The target was a BPL/LPL catalytic domain-containing protein.

Target sequence: MKLMKKALIIETPLLDVYGQMAADEALCDALPAPYLVRFYNWKEPGITFGYSQRRAAVGEAISAAGCPIKAVTRRPTGGGIVFHETDLTFCFIFPSPGAYFEPGKTYNRLHRAITAEYSRLGISFELLNEKTRDYAVNDPAMNCFKKPVSMDILYNGKKVLGGALRKFGGRMLYQASFQAPDARTNPGPHKNAVIKALGGEFGLEWETAGMPEATLEKAAALAGTKYRAREWNERI

Starting nanobody, numbered sequentially along the chain: QLQLVESGGGLVQAGGSMRLSCAASGTIDDYAMGWHRQAPGKQRELVAKIFGIFANYDDSVKGRFTISRDNTKNTVYLQMNSLKVEDTAVYYCAAQPVLASEPSYWGQGTQVTVSS

The predicted pose of the binder on its target:
Amino acid sequence: MKLMKKALIIETPLLDVYGQMAADEALCDALPAPYLVRFYNWKEPGITFGYSQRRAAVGEAISAAGCPIKAVTRRPTGGGIVFHETDLTFCFIFPSPGAYFEPGKTYNRLHRAITAEYSRLGISFELLNEKTRDYAVNDPAMNCFKKPVSMDILYNGKKVLGGALRKFGGRMLYQASFQAPDARTNPGPHKNAVIKALGGEFGLEWETAGMPEATLEKAAALAGTKYRAREWNERI
Amino acid sequence: QLQLVESGGGLVQAGGSMRLSCAASGTIDDYAMGWHRQAPGKQRELVAKIFGIFANYDDSVKGRFTISRDNTKNTVYLQMNSLKVEDTAVYYCAAQPVLASEPSYWGQGTQVTVSS
């Protein structure tokens, strides 16, 4: 019998885009369990963009979209621009798979697990198995939600889940946006499917817990000193 | 503990339409809901499944049948158009909790007979 590993489902307060990104980083720094998942909503609409995107290119893309959203911050993970209006957002923090990091294999593993769980529930999702030709991290036209990339999850040709990974020492941070029409109005079934998928794939036993007070304090400080700051957002 | 009751079956001519209903005794929001059918002498087969707003269909009914749900009425529907004689079967409503590997609750079934 395989020993089940402890994992947490972290209950999260409503925070703005700066607070939610800071909370994910703060959890990586002081992880309360080896594995955790955190589903979160946004106090108000916000925009996150990838670690390796140039801020000027992001600004051009936002302007071209005609988007009135003012709260914009750089994520600790990679990928493209995500407009957070109606999505269900979550992170999964887990041990790094070893000294050699292969993001494509890790991303595929996570998305295969989720797709397999929806298949078990009778729903056929597709994994996009080939790169888009025009994908470029710094392309001003790059919009993570609008252009599917390899291993994104599709339903009837439309992207429903995309994510990005970042290694923090011995930890992996996976940040994801679930884009279904019922994602915010009826999130429970989708949360449960993701929890089941990750639990099965990693051999996890889940417990619900609140965000630690020390982590919330660190997140508030990081939101102000880092995620709101020009130095972080305009690092490139 | 969830009880499912199908209705709407009966006799219909080939090419016709019929709508089945499945009334649940409680909340269905957290279930993958499905319609299965069993023709005489054959094994029960999945016809359609719905989870959240996502749906999937057996190839034999795709484009002709539509599964839908009304969570405010705890009811699942199967709209069947362009019916064929080979659609003749007992149709069962099923509910699968997210944590279960297969459906946990079944209705008693309703007969659909398609005449030529």

All structures and outcomes described here were computed, and none was measured.

## Step 1: F51I/N56L

The binder mutations F51I/N56L, both in CDR2, brought a large predicted loss. F51 had rested against target Y118, L121, I123, P189 and A193, while N56 had hydrogen-bonded to target S124 and the G122 backbone. The variant could not be placed reliably, and neither mutation could be blamed alone.

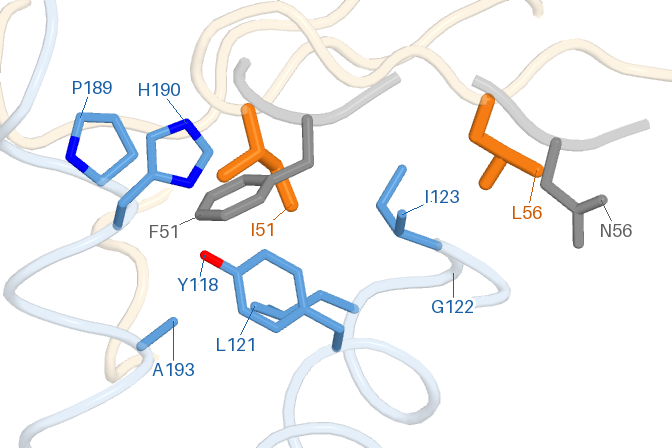
F51I/N56L near target Y118, L121, G122 and I123, with old side chains gray, new ones orange and target residues blue. Dashes in these pictures mark polar contacts in a single prediction; some don't hold up in repeat predictions, and the text doesn't count them.

## Step 2: F54L

Predicted affinity rose with F54L in CDR2, and this variant became the parent sequence. Leucine kept the ring's contacts with target Y118, I123, F125, Y155, A180 and H190 but no longer reached V160 or F178, and binder N56 lost its bond to target G122. The smaller side chain may have fitted this largely hydrophobic pocket with less strain.

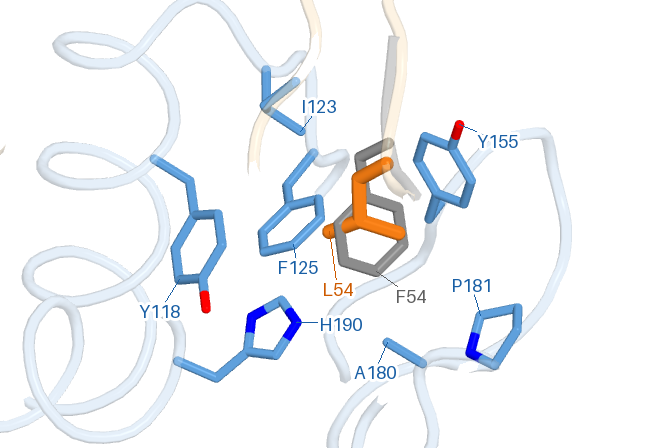
F54L among target Y118, I123, F125 and Y155.

## Step 3: I50L/I53F

The CDR2 pair I50L/I53F was strongly disfavored by the calculation. I50 had only grazed target I123, whereas I53 had lain against target P181 and D182, bonding to the latter through its backbone. A ring at position 53 may have crowded that loop, but no dependable complex emerged to show it.

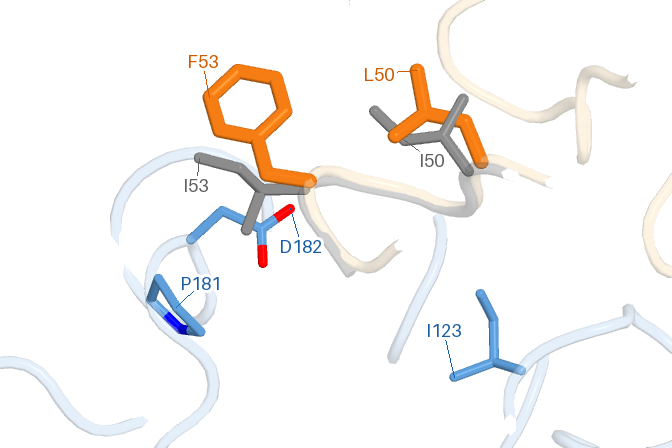
I50L/I53F beside target I123, P181 and D182.

## Step 4: G52I/P97D

Combining G52I in CDR2 with P97D in CDR3 made predicted affinity fall sharply. G52 had skimmed target D182 and H190, and P97 had brushed target L121. With the variant's placement uncertain, these faint contacts explained little, although replacing glycine or proline can reshape a loop.

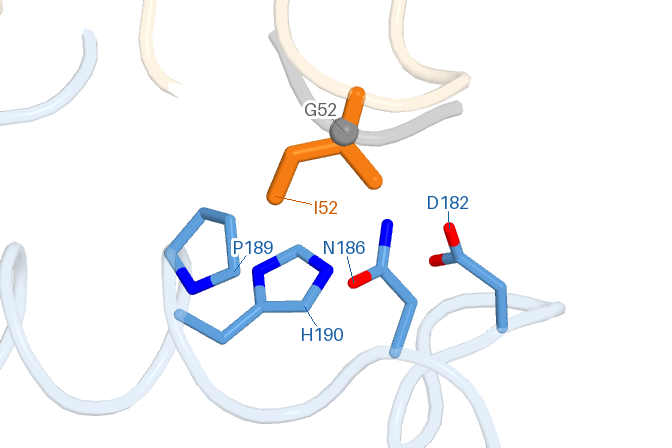
G52I near target D182, N186, P189 and H190.

## Step 5: G52T/I53A

G52T/I53A outperformed the parent sequence in silico, and both mutations were kept. Threonine met target P189 and H190 and hydrogen-bonded to the histidine, which glycine had scarcely reached. Alanine gave up target P181 but retained the contact and backbone bond with D182, while binder V98 lost contact with target K196. This step alone could not divide the credit.

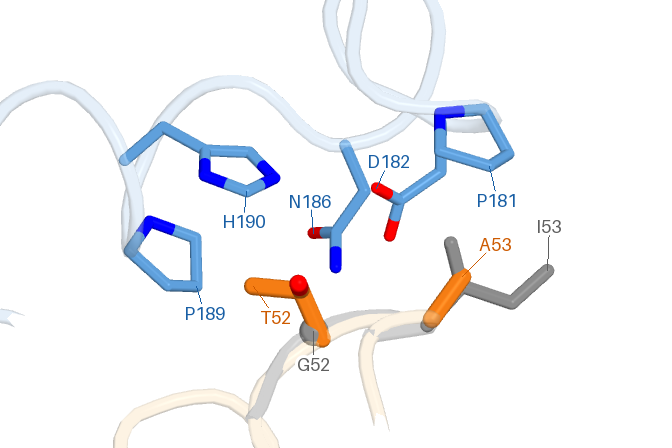
G52T/I53A with target P181, D182, P189 and H190.

## Step 6: L99T

L99T in CDR3 gave a predicted gain and was carried forward. Leucine had leaned on target K196 and bonded to it through the backbone, whereas threonine made only glancing contact with target R120. The contacts did not account for the gain.

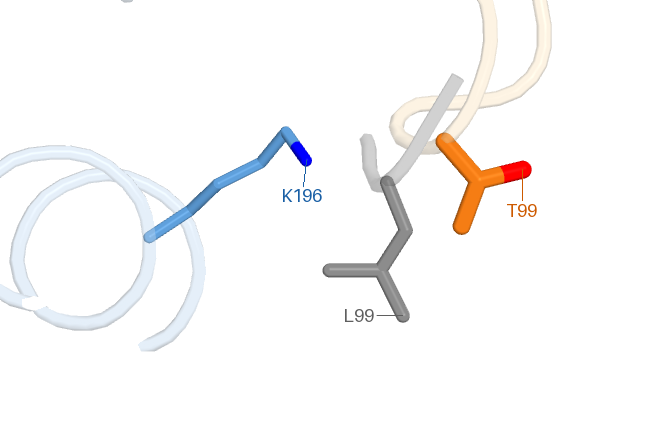
L99T beside target K196.

## Step 7: F51L

F51L was expected to hurt, so phenylalanine stayed. Leucine touched the same target residues, Y118, L121, I123 and P189, and binder N56 regained its bond to the target G122 backbone. The broad aromatic ring probably covered this nonpolar patch more fully.

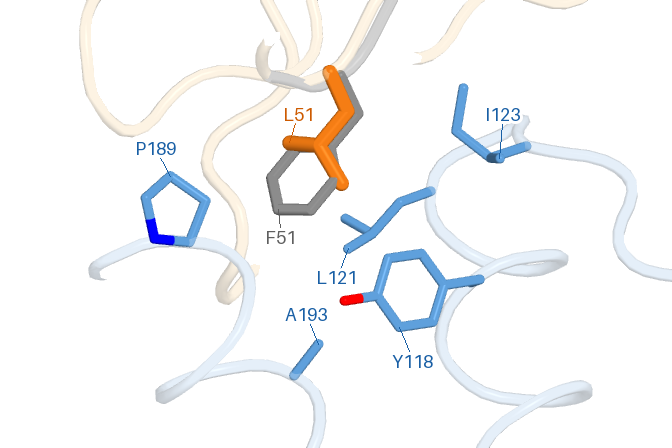
F51L against target Y118, L121, I123 and P189.

## Step 8: L54G

A large predicted loss followed L54G. Glycine removed the side chain that had engaged target Y118, I123, F125, Y155 and A180, and no trustworthy binding arrangement was found. Emptying the pocket probably deprived the binder of an anchor.

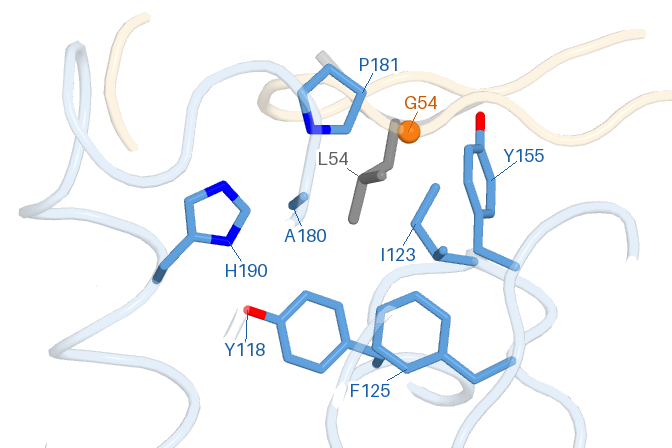
L54G laid onto the earlier design's pose, amid target Y118, I123, F125 and Y155.

## Step 9: A53W

A53W underperformed the parent sequence by a wide margin in silico. Alanine had touched only target D182; tryptophan hydrogen-bonded to that residue and also reached Y155, V160, A180 and P181. Binder N56 and V98 gained contacts with target G122 and N192, respectively. The added contacts may have reflected crowding more than a good fit.

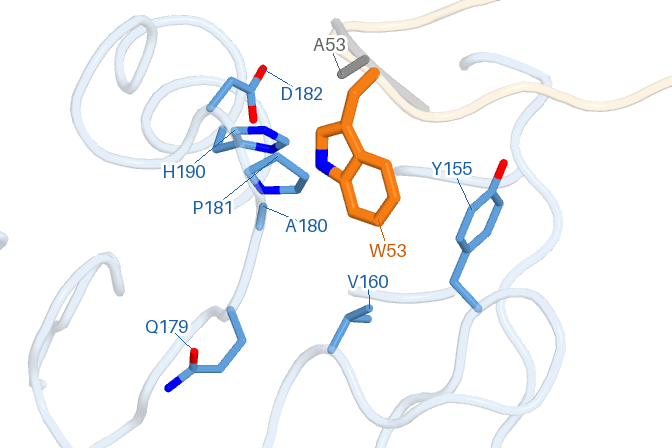
A53W among target Y155, V160, A180, P181 and D182.

## Step 10: T52Q

Predicted affinity held roughly level with T52Q, which was not adopted. Glutamine stayed against target P189 and exchanged threonine's hydrogen bond to H190 for one to N186. Binder F51 also picked up target H190, and binder A53 picked up target P181. One polar arrangement apparently served as well as the other.

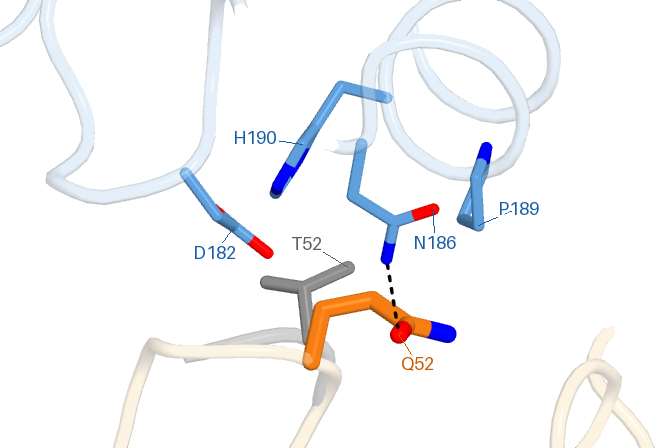
T52Q near target N186, P189 and H190.

## Step 11: T52G

The calculation was largely indifferent to the reversion T52G, and threonine remained. Glycine lost the bond to target H190 and the contact with P189. Binder N56 recovered its bond to target G122, and binder V98 traded target L121 for K196. Since threonine was dispensable here, I53A had probably supplied the gain in step 5.

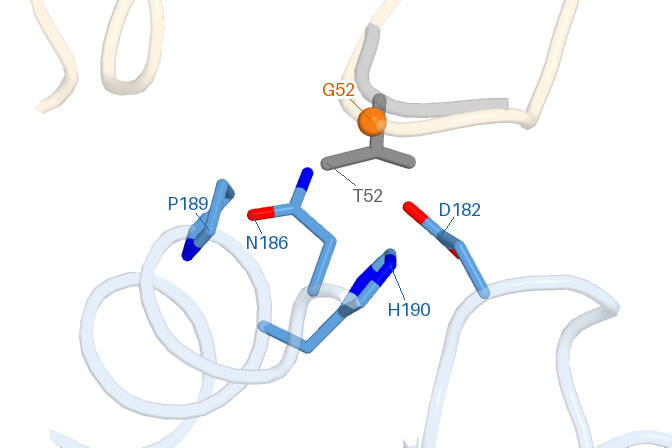
T52G with target D182, N186, P189 and H190.

## Step 12: S101Y

S101Y in CDR3 produced no clear predicted change and was left out. Tyrosine lay against target R120, which serine had only brushed, but covering more of this flexible, charged side chain seemed to offer little.

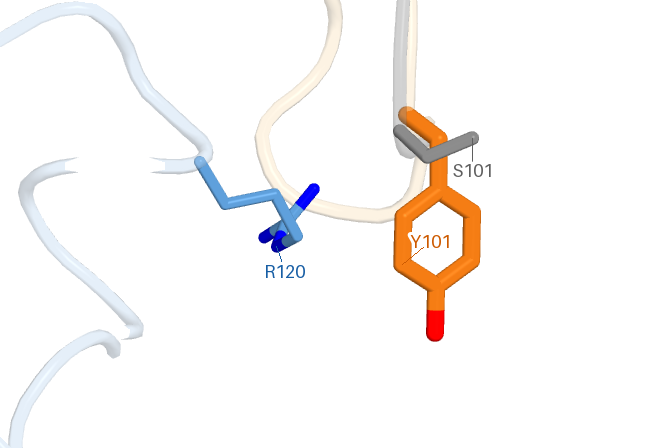
S101Y beside target R120.

## Step 13: L54W

With L54W, predicted affinity fell steeply. Tryptophan kept all of leucine's partners and added target V160, F178, P181 and H190, while binder A53 and V98 gained target P181 and N192, respectively. Taken with phenylalanine and glycine, this suggested a pocket that needed filling but had limited room.

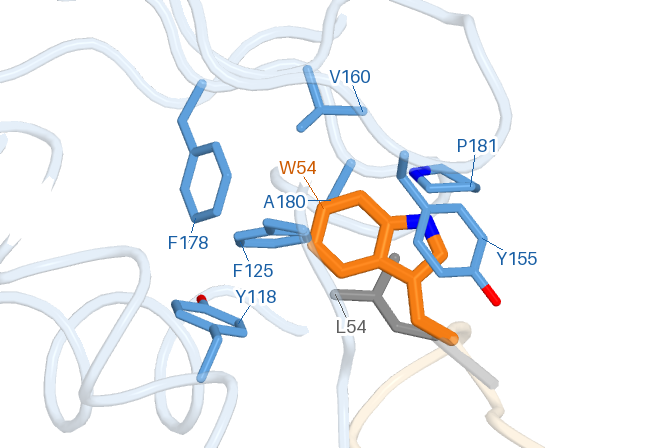
L54W among target Y118, F125, Y155, V160 and F178.

## Step 14: V98Q

The calculation favored V98Q in CDR3, and it joined the parent sequence. Glutamine preserved valine's backbone bond to target R120 and its contact with L121, then extended to target P189 and hydrogen-bonded to its backbone. The longer side chain's amide, able to donate to a carbonyl oxygen, plausibly explained the gain.

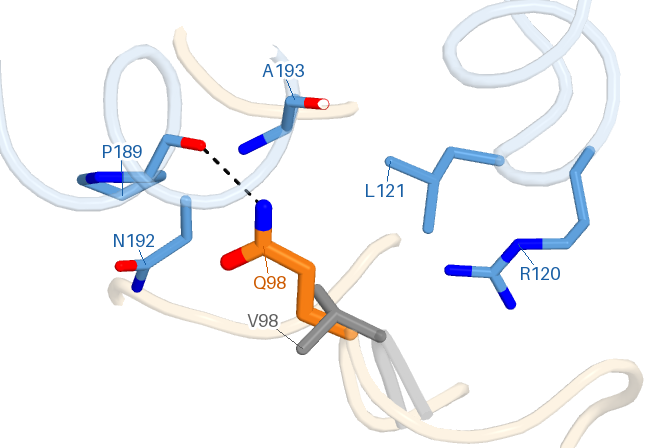
V98Q with target R120, L121 and P189.

## Step 15: D30M

D30M in CDR1 was expected neither to help nor to hurt appreciably, and was not retained. Aspartate had hardly reached target P189, while methionine settled against both G188 and P189. This apparently peripheral contact added little.

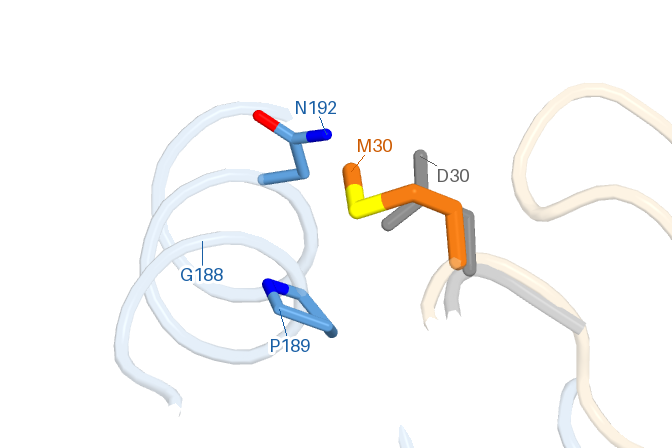
D30M near target G188, P189 and N192.

## What the predictions favored

The best design carried G52T/I53A/F54L/V98Q/L99T. It far outperformed the starting nanobody in silico, and its interface was modelled with confidence.

Final sequence: QLQLVESGGGLVQAGGSMRLSCAASGTIDDYAMGWHRQAPGKQRELVAKIFTALANYDDSVKGRFTISRDNTKNTVYLQMNSLKVEDTAVYYCAAQPQTASEPSYWGQGTQVTVSS

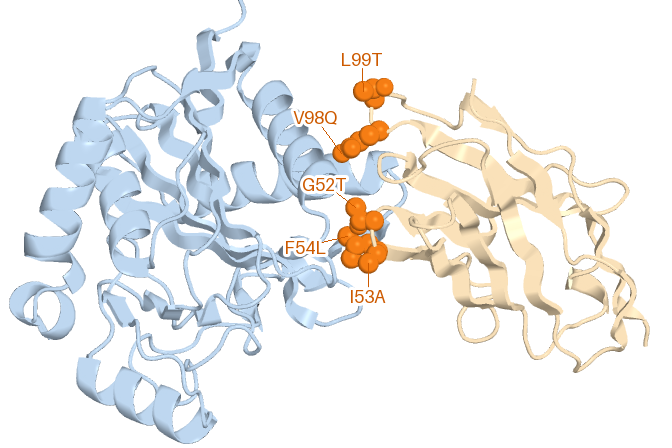
The whole final complex, with the target pale blue, the binder pale orange and side chains that differ from the start as orange spheres.

The predictions favored an interface carried by two hydrophobic CDR2 side chains: an aromatic ring at position 51, over target Y118, L121, I123 and P189, and a medium-sized leucine at 54, in the pocket lined by target Y118, I123, F125, Y155 and A180. Between them, a small alanine suited position 53, while 52 accepted glycine, threonine or glutamine.

Hydrogen bonds surrounded this core. The backbones of binder A53 and A55 engaged target D182 and Y155, binder N56 met target S124, and CDR3 residues Q96, Q98 and A100 all bonded to target R120. In that loop, the calculation preferred a long polar glutamine at 98 and threonine over leucine at 99.

The predicted changes to avoid were removing the ring at 51, putting a bulky aromatic at 53, and emptying or overfilling the pocket at 54. Additional contacts alone were a poor guide to predicted affinity.